# Building a Nanobody Interface around a Helical Phenylalanine

The most distinctive feature of this site is a phenylalanine exposed on a helix, with greasy neighbours around it and charged residues at its edges. It belongs to a PRD domain-containing protein from Bacillaceae, the target. The binder is a nanobody, a single antibody domain that makes contact mainly through three loops, CDR1, CDR2 and CDR3.

Target sequence: MKYENLLNQYKSLWQNRQLITDENTPEQVLKMTIQRELLDENAHPRVRKSLYEKFYQAIKRINESTLVAEDKEELISIHIFLMEQLRK

Starting binder sequence: QVQLQESGGGLVQAGGSLRLSCAVSGSDFFVGDFGWYRQAPGKQREFVASIDIQGRTEYRDSVKGRFTISRDNAKNTVYLQMNSLKPEDTAVYYCNADILDLSRRLRRAEYWGQGTQVTVSS

Predicted complex (target, then binder):
Amino acid sequence: MKYENLLNQYKSLWQNRQLITDENTPEQVLKMTIQRELLDENAHPRVRKSLYEKFYQAIKRINESTLVAEDKEELISIHIFLMEQLRK
Amino acid sequence: QVQLQESGGGLVQAGGSLRLSCAVSGSDFFVGDFGWYRQAPGKQREFVASIDIQGRTEYRDSVKGRFTISRDNAKNTVYLQMNSLKPEDTAVYYCNADILDLSRRLRRAEYWGQGTQVTVSS
């Protein structure tokens, strides 16, 4: 329920993204999709942007969006958490 | 409330195998890296293995080649397959995870399980 709302909010900002929705829960879909975006996995390996550039673009897009403040905070917190895990 | 629970410990003869599991339960959380640690009587807790959210692994040298860490993200569960067990592997094994708990105002914390005993007889 919370993850379904967050996933819908995320989808509203990242149009034209195909999601893996088969047997994955909304939570797993959200996590996998954000991780893929931060790693620039849809781009060819030779032209992938850095993790830090993708993170900046994601935070900026969320912050500049029309989402309510609580949804922005939650999405930003998730991005920060995943960024910290990925940069290790 | 988010909790970690280990299982799969027990008594085994040297050369045998065990598979440990650790499941994260609760509501509204994301799990990051998992780790396994162990503590033998009278010794400090020591690192055994870790697996990050990308599936990259690290091992203590003394277990490399014998132990395999893996994760099932759909179940929020980490596993430790322990083969070719030796008496010196006898310890209480603890799982650990980095968790973002969305129900606690999105707090990030390191969580620990209660431990499971592994005893390897000679």
């Amino acid at each position: 329920m919370k993850y379904e709302n967050l996933l819908n909010q995320y989808k509203s900002l990242w149009q034209n993204r195909q999601l893996i929705t088969d047997e994955n829960t909304p939570e797993q879909v959200l996590k996998m999709t954000i991780q893929r975006e931060l790693l620039d996995e849809n781009a060819h390996p030779r032209v992938r942007k850095s993790l830090y550039e993708k993170f900046y673009q994601a935070i900026k897009r969320i912050n500049e969006s029309t989402l309510v403040a609580e949804d922005k905070e939650e999405l930003i917190s998730i991005h920060i958490f995943l960024m910290e895990q990925l940069r290790k | 409330q988010v909790q970690l629970q280990e299982s799969g410990g027990g008594l085994v003869q040297a050369g045998g195998s065990l598979r440990l599991s650790c499941a994260v339960s609760g509501s509204d959380f994301f799990v990051g890296d998992f780790g396994w640690y162990r503590q033998a009587p009278g010794k400090q807790r020591e690192f055994v293995a870790s697996i990050d959210i990308q599936g990259r692994t690290e091992y203590r040298d003394s277990v490399k080649g014998r132990f395999t860490i893996s994760r099932d993200n759909a179940k929020n569960t980490v596993y430790l397959q322990m083969n070719s067990l030796k008496p010196e592997d006898t310890a209480v094994y603890y799982c650990n995870a980095d968790i973002l708990d969305l129900s606690r105002r999105l707090r990030r914390a390191e969580y620990w399980g209660q431990g499971t005993q592994v005893t390897v007889s000679s």

Residues are counted sequentially along each chain, not by an antibody numbering scheme. The structures and the outcomes alike were computed; no binding was measured.

The phenylalanine is target Phe81. In the starting model, binder Phe30 in CDR1 packed against it and against target Tyr3, Glu27, Leu30, Lys31 and Ile78. Binder Leu100 and Arg108, both in CDR3, also reached Phe81. Charge framed this greasy centre: binder Asp33 and Asp98 formed salt bridges with target Lys88, and binder Arg108 formed one with target Glu84. Each mutant below was compared with the parent sequence, meaning the best design so far.

## Leu102 to Phe

Summary for Leu102 to Phe: a neutral change, by prediction. The parent sequence was kept. Leu102, in CDR3, had packed on target Lys2, Tyr3 and Ile78, and its backbone had hydrogen-bonded to Lys2. Phe102 kept the packing but lost the hydrogen bond. One greasy side chain had replaced another, which probably explains why so little changed.

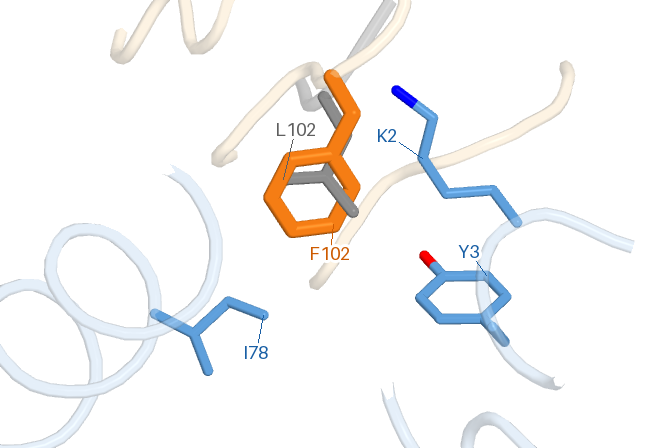
Close-up of Leu102 to Phe, with the old side chain in gray, the new one in orange and target Lys2, Tyr3 and Ile78 in blue. Each close-up shows one of several predicted models, with close polar atoms joined by dashes; some don't hold up in repeat predictions, and the text doesn't count them.

## Phe29 to Asp

Carrying Phe29 to Asp, the binder was predicted to form a weaker interaction with the target than the parent sequence, which stayed in place. In the parent, the backbone of CDR1 residue Phe29 hydrogen-bonded to target Tyr3. The mutant gave no dependable model of the complex, so its own contacts could not be read. The edit put a charge where a large hydrophobic side chain had been, and that loss of greasy character may have disturbed the loop.

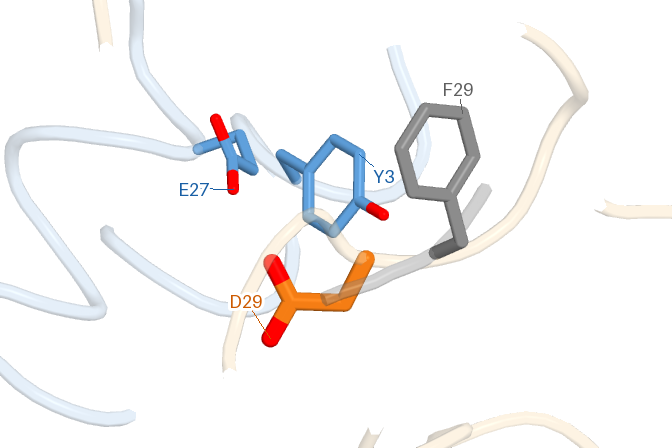
Close-up of Phe29 to Asp, the mutant laid onto the parent's pose, with target Tyr3 and Glu27.

## Ile53 to Pro, Arg56 to Lys and Leu102 to Pro

The mutant carrying Ile53 to Pro, Arg56 to Lys and Leu102 to Pro was scored, and the predicted verdict was a loss. The parent sequence stood. In CDR2, Ile53 had packed on target Gln85 and Leu86, while Arg56 made only slight contact with Leu86 and Lys88. Leu102 had its packing and its backbone hydrogen bond to Lys2. None of these contacts could be placed reliably in the mutant. Two prolines, which restrict the backbone, may have reshaped the loops, but the three edits cannot be separated.

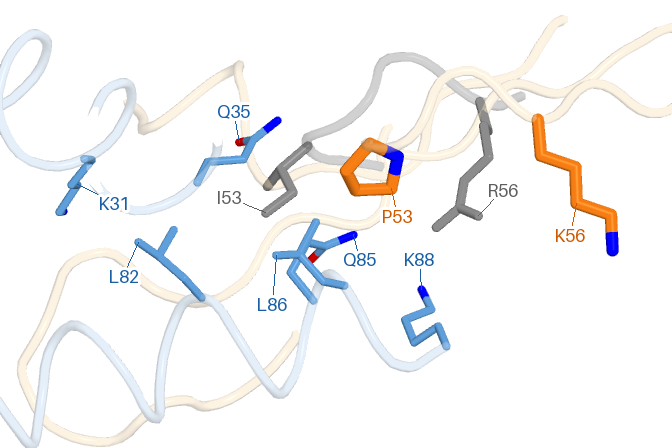
Close-up of Ile53 to Pro and Arg56 to Lys, with target Lys31, Gln35, Leu82, Gln85, Leu86 and Lys88.

## Phe29 to Met, Phe30 to Leu and Leu102 to Lys

Summary for Phe29 to Met, Phe30 to Leu and Leu102 to Lys: a predicted setback, with the parent sequence retained. Phe30 had been the broad central contact, Phe29 had supplied the backbone hydrogen bond to Tyr3, and Leu102 had packed beside target Lys2. The model of the mutant was too uncertain to show what replaced them. Lys102 would have brought a positive charge towards the positive Lys2, a likely cost, though the blame may be shared.

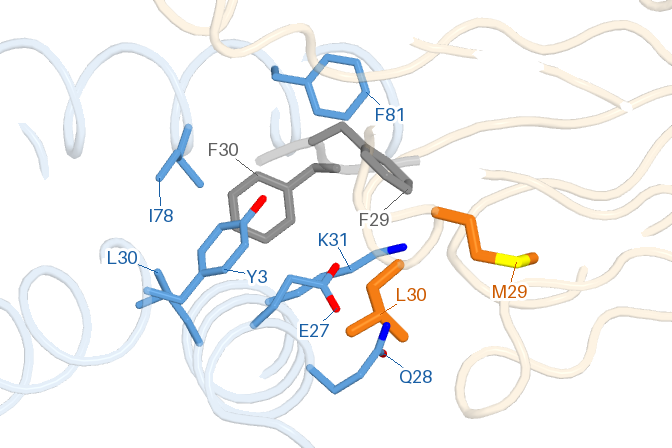
Close-up of Phe30 to Leu and Phe29 to Met, the mutant laid onto the parent's pose, with target Tyr3, Glu27, Gln28, Leu30, Lys31, Ile78 and Phe81.

## Phe30 to Glu, Ile53 to Gln and Gln54 to Ile

With Phe30 to Glu, Ile53 to Gln and Gln54 to Ile together, the binder was expected to hold the target less strongly than the parent sequence, which was not replaced. Phe30 had covered Phe81 and its neighbours, Ile53 had packed on Gln85 and Leu86, and Gln54 had packed on Leu86. No trustworthy arrangement emerged for the mutant. Glu30 would have set a negative charge in the greasy centre, close to the negative Glu27 of the target, which probably contributed.

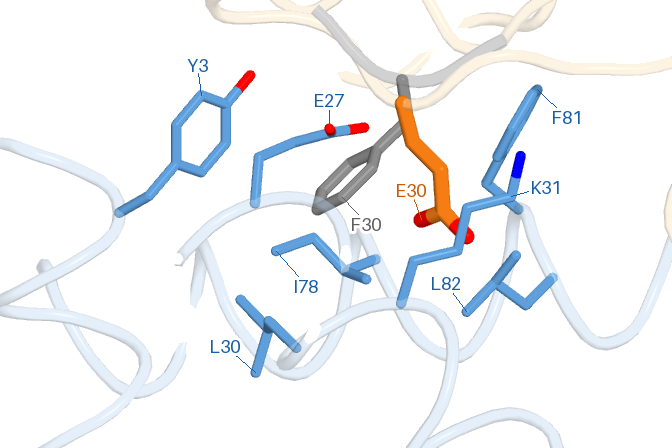
Close-up of Phe30 to Glu, the mutant laid onto the parent's pose, with target Tyr3, Glu27, Leu30, Lys31, Ile78, Phe81 and Leu82.

## Gly32 to Ser, Gln54 to Trp and Leu106 to Ser

Gly32 to Ser, Gln54 to Trp and Leu106 to Ser were scored as one mutant; the predicted verdict was a loss, and the parent sequence remained. Gly32, in CDR1, had lain at the margin of contact with target Phe81 and Gln85. Gln54 had packed on Leu86, and Leu106, in CDR3, on Glu73 and Ser77. The mutant's interface could not be modelled with confidence. Ser106 is smaller and more polar than leucine, so it offered less packing surface, but no single edit can be held responsible.

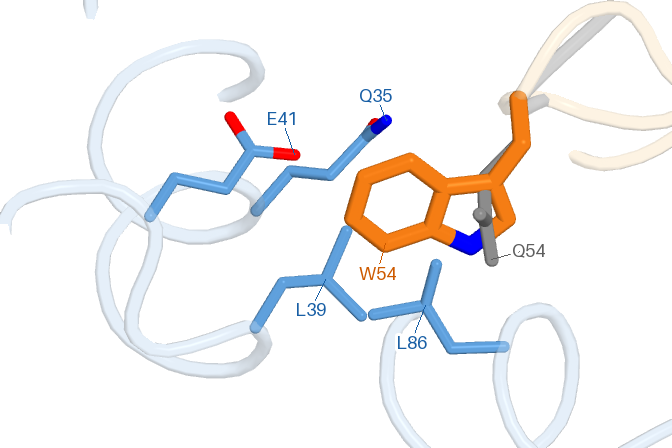
Close-up of Gln54 to Trp, the mutant laid onto the parent's pose, with target Gln35, Leu39, Glu41 and Leu86.

## Asp28 to Tyr, Gly32 to Ala and Ile53 to Val

Summary for Asp28 to Tyr, Gly32 to Ala and Ile53 to Val: a setback, according to the prediction, so the parent sequence was unchanged. Asp28, in CDR1, had packed on target Lys2; Gly32 had brushed Phe81 and Gln85; Ile53 had packed on Gln85 and Leu86. The mutant yielded no clear binding arrangement. Two of the edits were small, and the contacts do not show which of the three mattered.

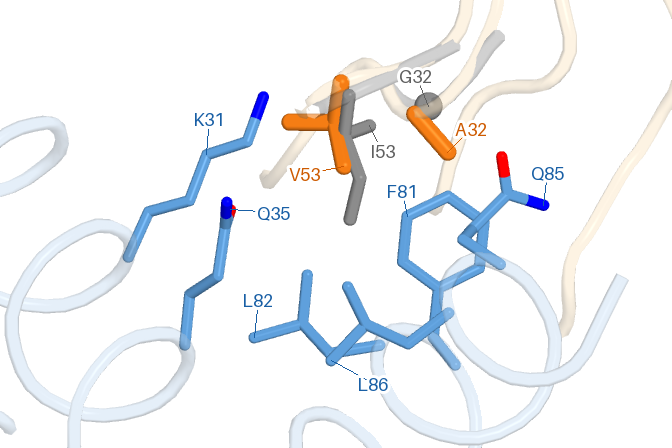
Close-up of Ile53 to Val and Gly32 to Ala, the mutant laid onto the parent's pose, with target Lys31, Gln35, Phe81, Leu82, Gln85 and Leu86.

## Asp33 to Trp, Gln54 to Tyr and Ile99 to Leu

Carrying Asp33 to Trp, Gln54 to Tyr and Ile99 to Leu, the binder was modelled as interacting more weakly than the parent sequence, which was kept. Asp33, in CDR1, had paired its charge with Lys88, and its backbone had hydrogen-bonded to Gln85. Gln54 had packed on Leu86, and Ile99, in CDR3, had only grazed Phe81. The mutant's contacts were left unresolved. Trp33 carries no charge to answer Lys88, a probable part of the loss.

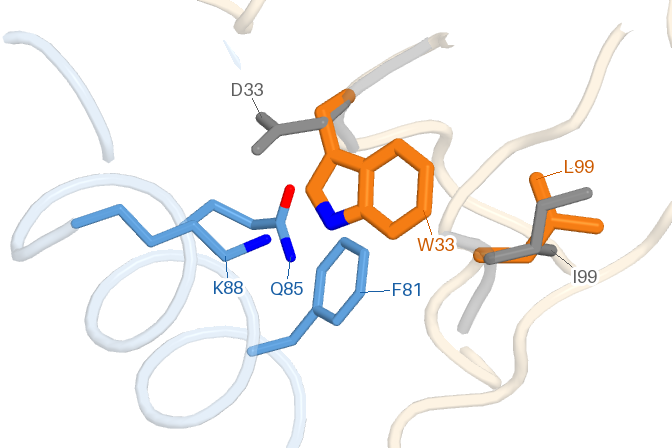
Close-up of Asp33 to Trp and Ile99 to Leu, the mutant laid onto the parent's pose, with target Phe81, Gln85 and Lys88.

## Gly32 to Ala, Leu102 to Tyr and Arg108 to Tyr

For the mutant with Gly32 to Ala, Leu102 to Tyr and Arg108 to Tyr, the predicted verdict was again a loss, and the parent sequence held. Arg108 had packed on Phe81 and formed a salt bridge with Glu84, despite lying near the like-charged Lys88. Leu102 had packed on Lys2, Tyr3 and Ile78, and Gly32 had made marginal contact. The new contacts could not be determined. Tyr108 could not replace the positive charge facing Glu84, which may have hurt, although the other edits were not ruled out.

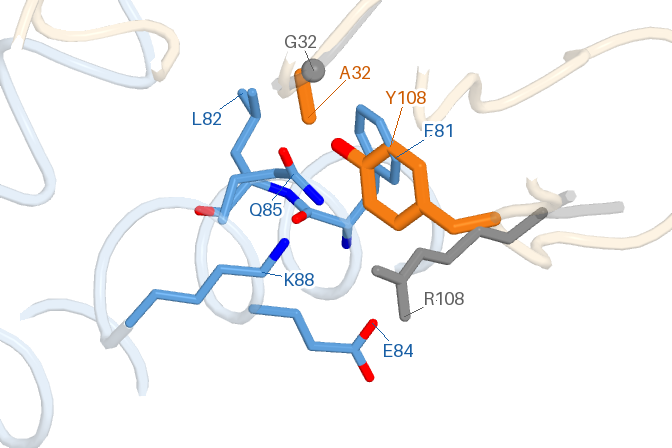
Close-up of Arg108 to Tyr and Gly32 to Ala, the mutant laid onto the parent's pose, with target Phe81, Leu82, Glu84, Gln85 and Lys88.

## Gly32 to Phe

Summary for Gly32 to Phe: a setback in the predictions, and the parent sequence stayed. This edit stood alone. Glycine had sat at the edge of target Phe81 and Gln85 with no side chain to accommodate. The mutant had no reliable modelled pose, and the likeliest reason is bulk: phenylalanine needs room that glycine does not.

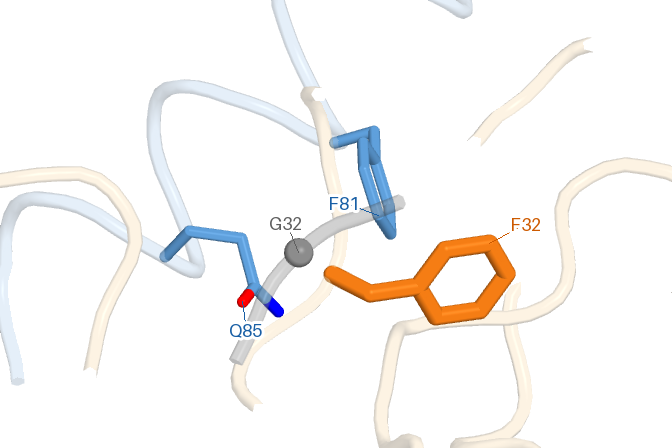
Close-up of Gly32 to Phe, the mutant laid onto the parent's pose, with target Phe81 and Gln85.

## Ile99 to Pro

Carrying Ile99 to Pro, the binder was predicted to form a weaker interaction than the parent sequence, which was retained. Ile99 had touched target Phe81 only lightly, so lost packing seems a poor explanation. The mutant's position on the target was uncertain. Proline's restriction of the CDR3 backbone is a more plausible cause.

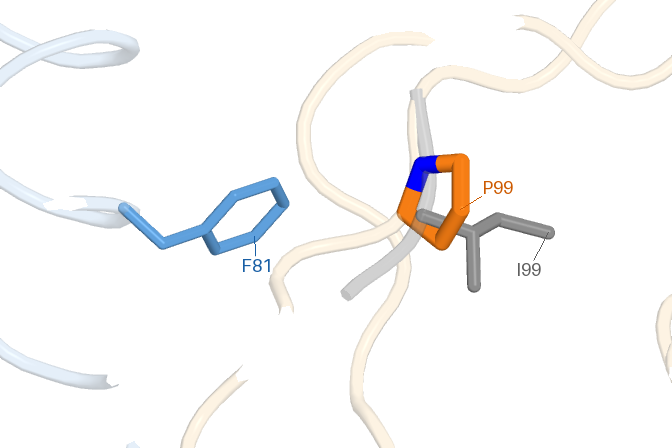
Close-up of Ile99 to Pro, the mutant laid onto the parent's pose, with target Phe81.

## Asp28 to Ser, Phe30 to Leu and Leu106 to Ala

Asp28 to Ser, Phe30 to Leu and Leu106 to Ala were scored together, with a predicted verdict of loss; the parent sequence was not displaced. Asp28 had packed on Lys2, Phe30 on the greasy centre, and Leu106 on Glu73 and Ser77. No contacts could be assigned confidently to the mutant. All three new side chains were smaller than the old, so reduced packing is a reasonable inference for the set as a whole.

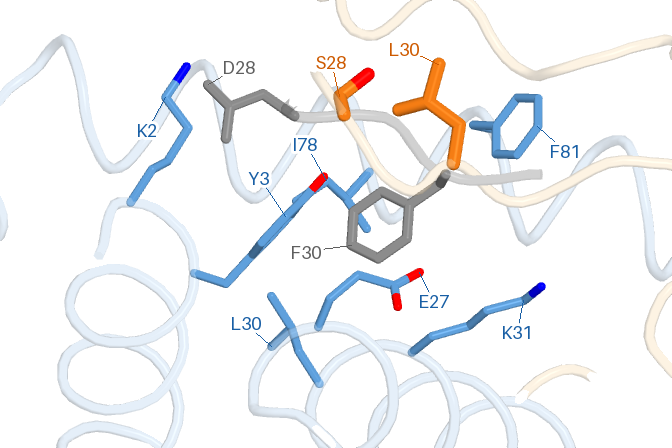
Close-up of Phe30 to Leu and Asp28 to Ser, the mutant laid onto the parent's pose, with target Lys2, Tyr3, Glu27, Leu30, Lys31, Ile78 and Phe81.

## Phe29 to Ile

Summary for Phe29 to Ile: a neutral change, as predicted, which left the parent sequence in place. The backbone hydrogen bond from residue 29 to target Tyr3 survived. Isoleucine, unlike aspartate, is hydrophobic, which probably helped the loop tolerate the edit.

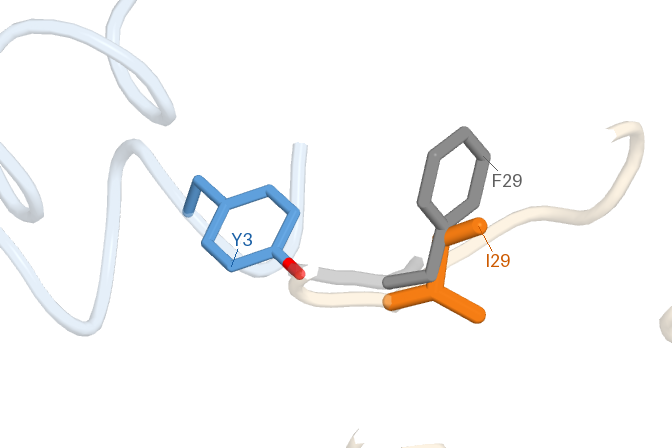
Close-up of Phe29 to Ile, with target Tyr3.

## Phe30 to Trp, Gln54 to Arg and Arg104 to Thr

Carrying Phe30 to Trp, Gln54 to Arg and Arg104 to Thr, the binder was predicted to interact more strongly than the parent sequence, and this mutant became the new parent. Trp30 gave up Glu27 but gained Leu82, keeping Tyr3, Leu30, Lys31, Ile78 and Phe81. Arg54 packed on Leu39 as well as Leu86. Residue 104, in CDR3, had no steady target contact before or after. Elsewhere, Leu100 gained Ser77 and Arg105 a salt bridge with Glu73, while Val31 lost its backbone hydrogen bond to Lys31. Tryptophan's large aromatic surface suits the greasy centre, but the gain belongs to the set.

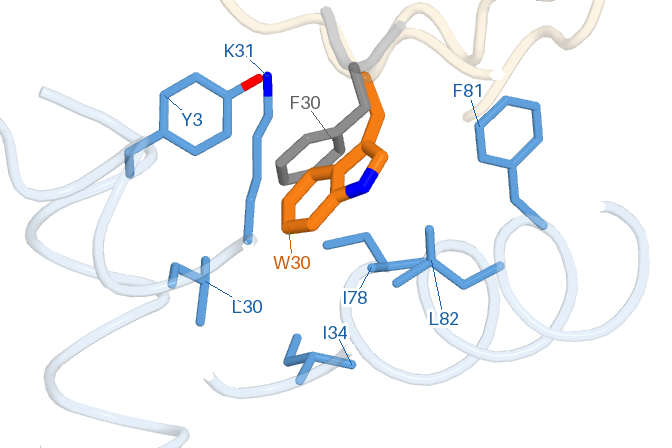
Close-up of Phe30 to Trp, with target Tyr3, Leu30, Lys31, Ile34, Ile78, Phe81 and Leu82.

## Asp28 to Ala

Asp28 to Ala was scored alone, and the predicted verdict was a large loss. The Trp30 parent sequence remained. Asp28 had packed on target Lys2, whereas the mutant had no dependable pose. Alanine removed a negative charge near the positive Lys2, a possible cost, although the size of the drop exceeds what that one contact readily explains.

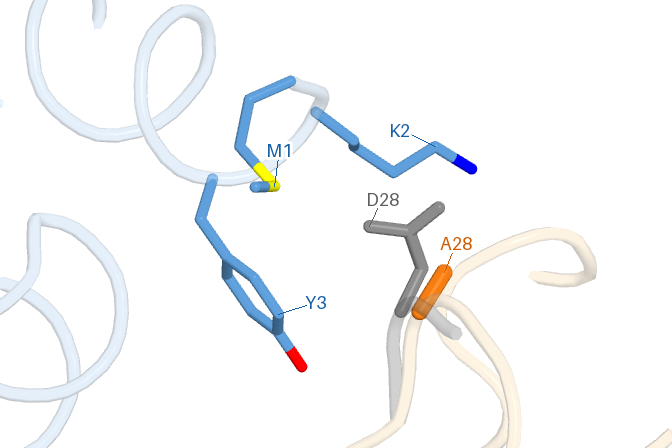
Close-up of Asp28 to Ala, the mutant laid onto the parent's pose, with target Met1, Lys2 and Tyr3.

## Asp28 to Ala, Ile99 to Val and Leu106 to Pro

Summary for Asp28 to Ala, Ile99 to Val and Leu106 to Pro: a large improvement, by prediction, and the mutant became the parent sequence. Ala28 packed on Lys2 and Tyr3, while Trp30 lost its contact with Tyr3. Val99 still only skimmed Phe81. Pro106 packed on Glu73, Glu74 and Ser77, where Leu106 had lately touched Ser77 alone. Since Asp28 to Ala by itself had fared badly, the other two edits, singly or together, appear to have changed its effect. The wider packing of Pro106 may have helped, but its share was not isolated.

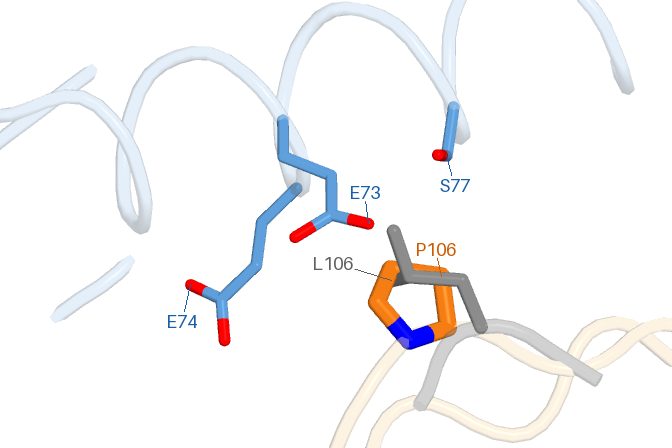
Close-up of Leu106 to Pro, with target Glu73, Glu74 and Ser77.

## Val99 to Tyr

Carrying Val99 to Tyr, the binder was predicted to interact far more weakly than the parent sequence, which was kept. Val99 had made just a glancing contact with Phe81, and the mutant could not be placed reliably. Tyrosine is much larger than valine, so crowding is the likely problem.

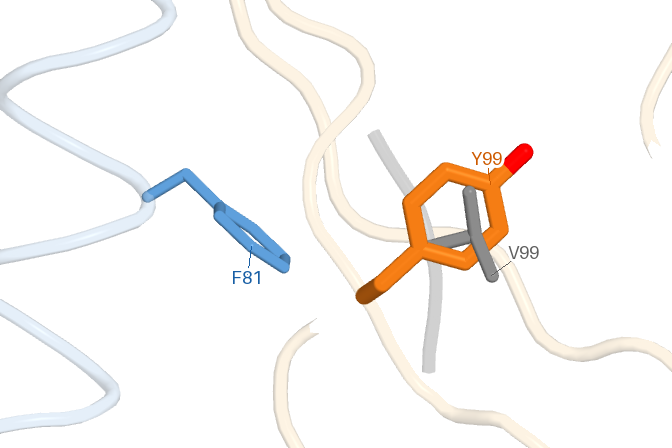
Close-up of Val99 to Tyr, the mutant laid onto the parent's pose, with target Phe81.

## Phe34 to Met

Phe34 to Met was scored, with a predicted verdict of gain, and the mutant became the parent sequence. Neither Phe34 nor Met34, at the end of CDR1, had a steady target contact. The visible change was in Trp30, which regained Tyr3 and added Leu6. Any benefit was therefore probably indirect, perhaps through the support methionine gave the loop.

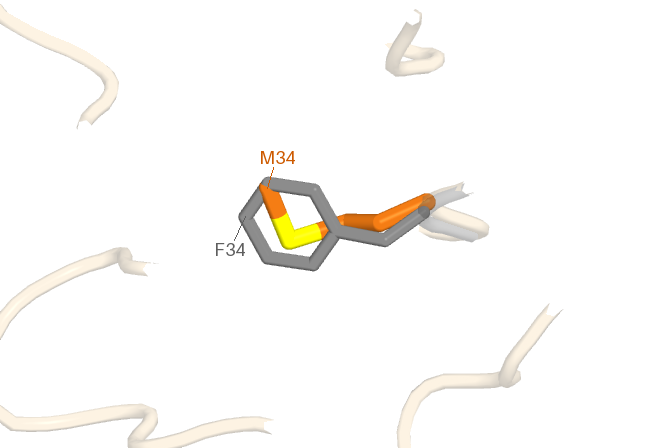
Close-up of Phe34 to Met, with no target residue close enough to be drawn.

## Phe29 to Ile, Ile53 to Leu and Leu100 to Val

Summary for Phe29 to Ile, Ile53 to Leu and Leu100 to Val: a large setback, by prediction, so the parent sequence stood. Ile29 kept the backbone hydrogen bonds to Tyr3 and Lys31. Leu53 lost the firm packing on Gln85 and Leu86, and Val100 kept Phe81 but lost Ser77 and Ile78. Contacts by Ala28 with Tyr3, Trp30 with Leu6 and framework Asn76 with Glu27 also disappeared. Valine is smaller than leucine, which fits the reduced packing at position 100, but the edits were not tested apart.

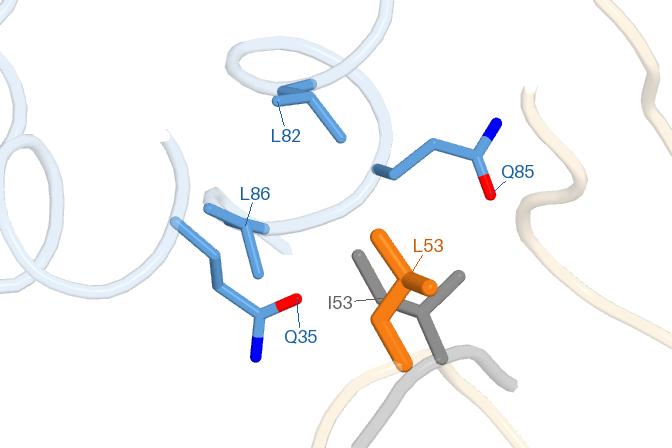
Close-up of Ile53 to Leu, with target Gln35, Leu82, Gln85 and Leu86.

## The best design and its lessons

The best design was the Met34 mutant, predicted to be far better than the starting binder. It carried Ala28, Trp30, Met34, Arg54, Val99, Thr104 and Pro106.

Final binder sequence: QVQLQESGGGLVQAGGSLRLSCAVSGSAFWVGDMGWYRQAPGKQREFVASIDIRGRTEYRDSVKGRFTISRDNAKNTVYLQMNSLKPEDTAVYYCNADVLDLSTRPRRAEYWGQGTQVTVSS

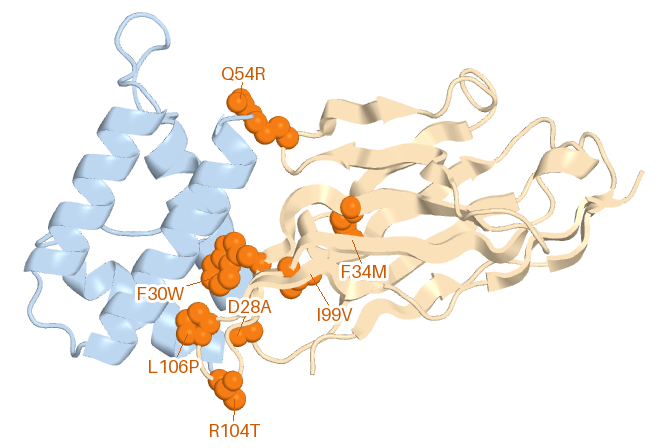
The whole final complex, with the target in pale blue, the binder in pale orange and the side chains that differ from the start as orange spheres.

This target wants a broad greasy contact at its centre. The predictions favor a large aromatic side chain at binder position 30, with tryptophan spanning Tyr3, Leu6, Leu30, Lys31, Ile78, Phe81 and Leu82. Leucine or glutamate there appeared only in losing sets. Leucine at 100 and isoleucine at 53 extend the packing, and every set that altered either one lost. Position 102 accepted phenylalanine in place of leucine, and position 29 accepted isoleucine in place of phenylalanine but not aspartate.

Around that centre, charge should be matched. In the final model Asp33 pairs with Lys88, Arg105 with Glu73 and Arg108 with Glu84, while Asp98 hydrogen-bonds to Gln85. Replacing Asp33 or Arg108 was tried only within losing sets, and Asp98 and Arg105 were never varied, so their importance is inferred from contacts. Arginine at 54 and proline at 106 came with predicted gains, but always in company.

The clearest warnings come from single edits: avoid phenylalanine at 32, and avoid proline or tyrosine at 99, where a modest side chain such as isoleucine or valine is the safer choice. Alanine at 28 depends on its surroundings, harmful alone but part of a much better set. Methionine at 34 shows that a residue without target contact can still matter. All of this is what the predictions favor, and only experiment can show whether the binder works.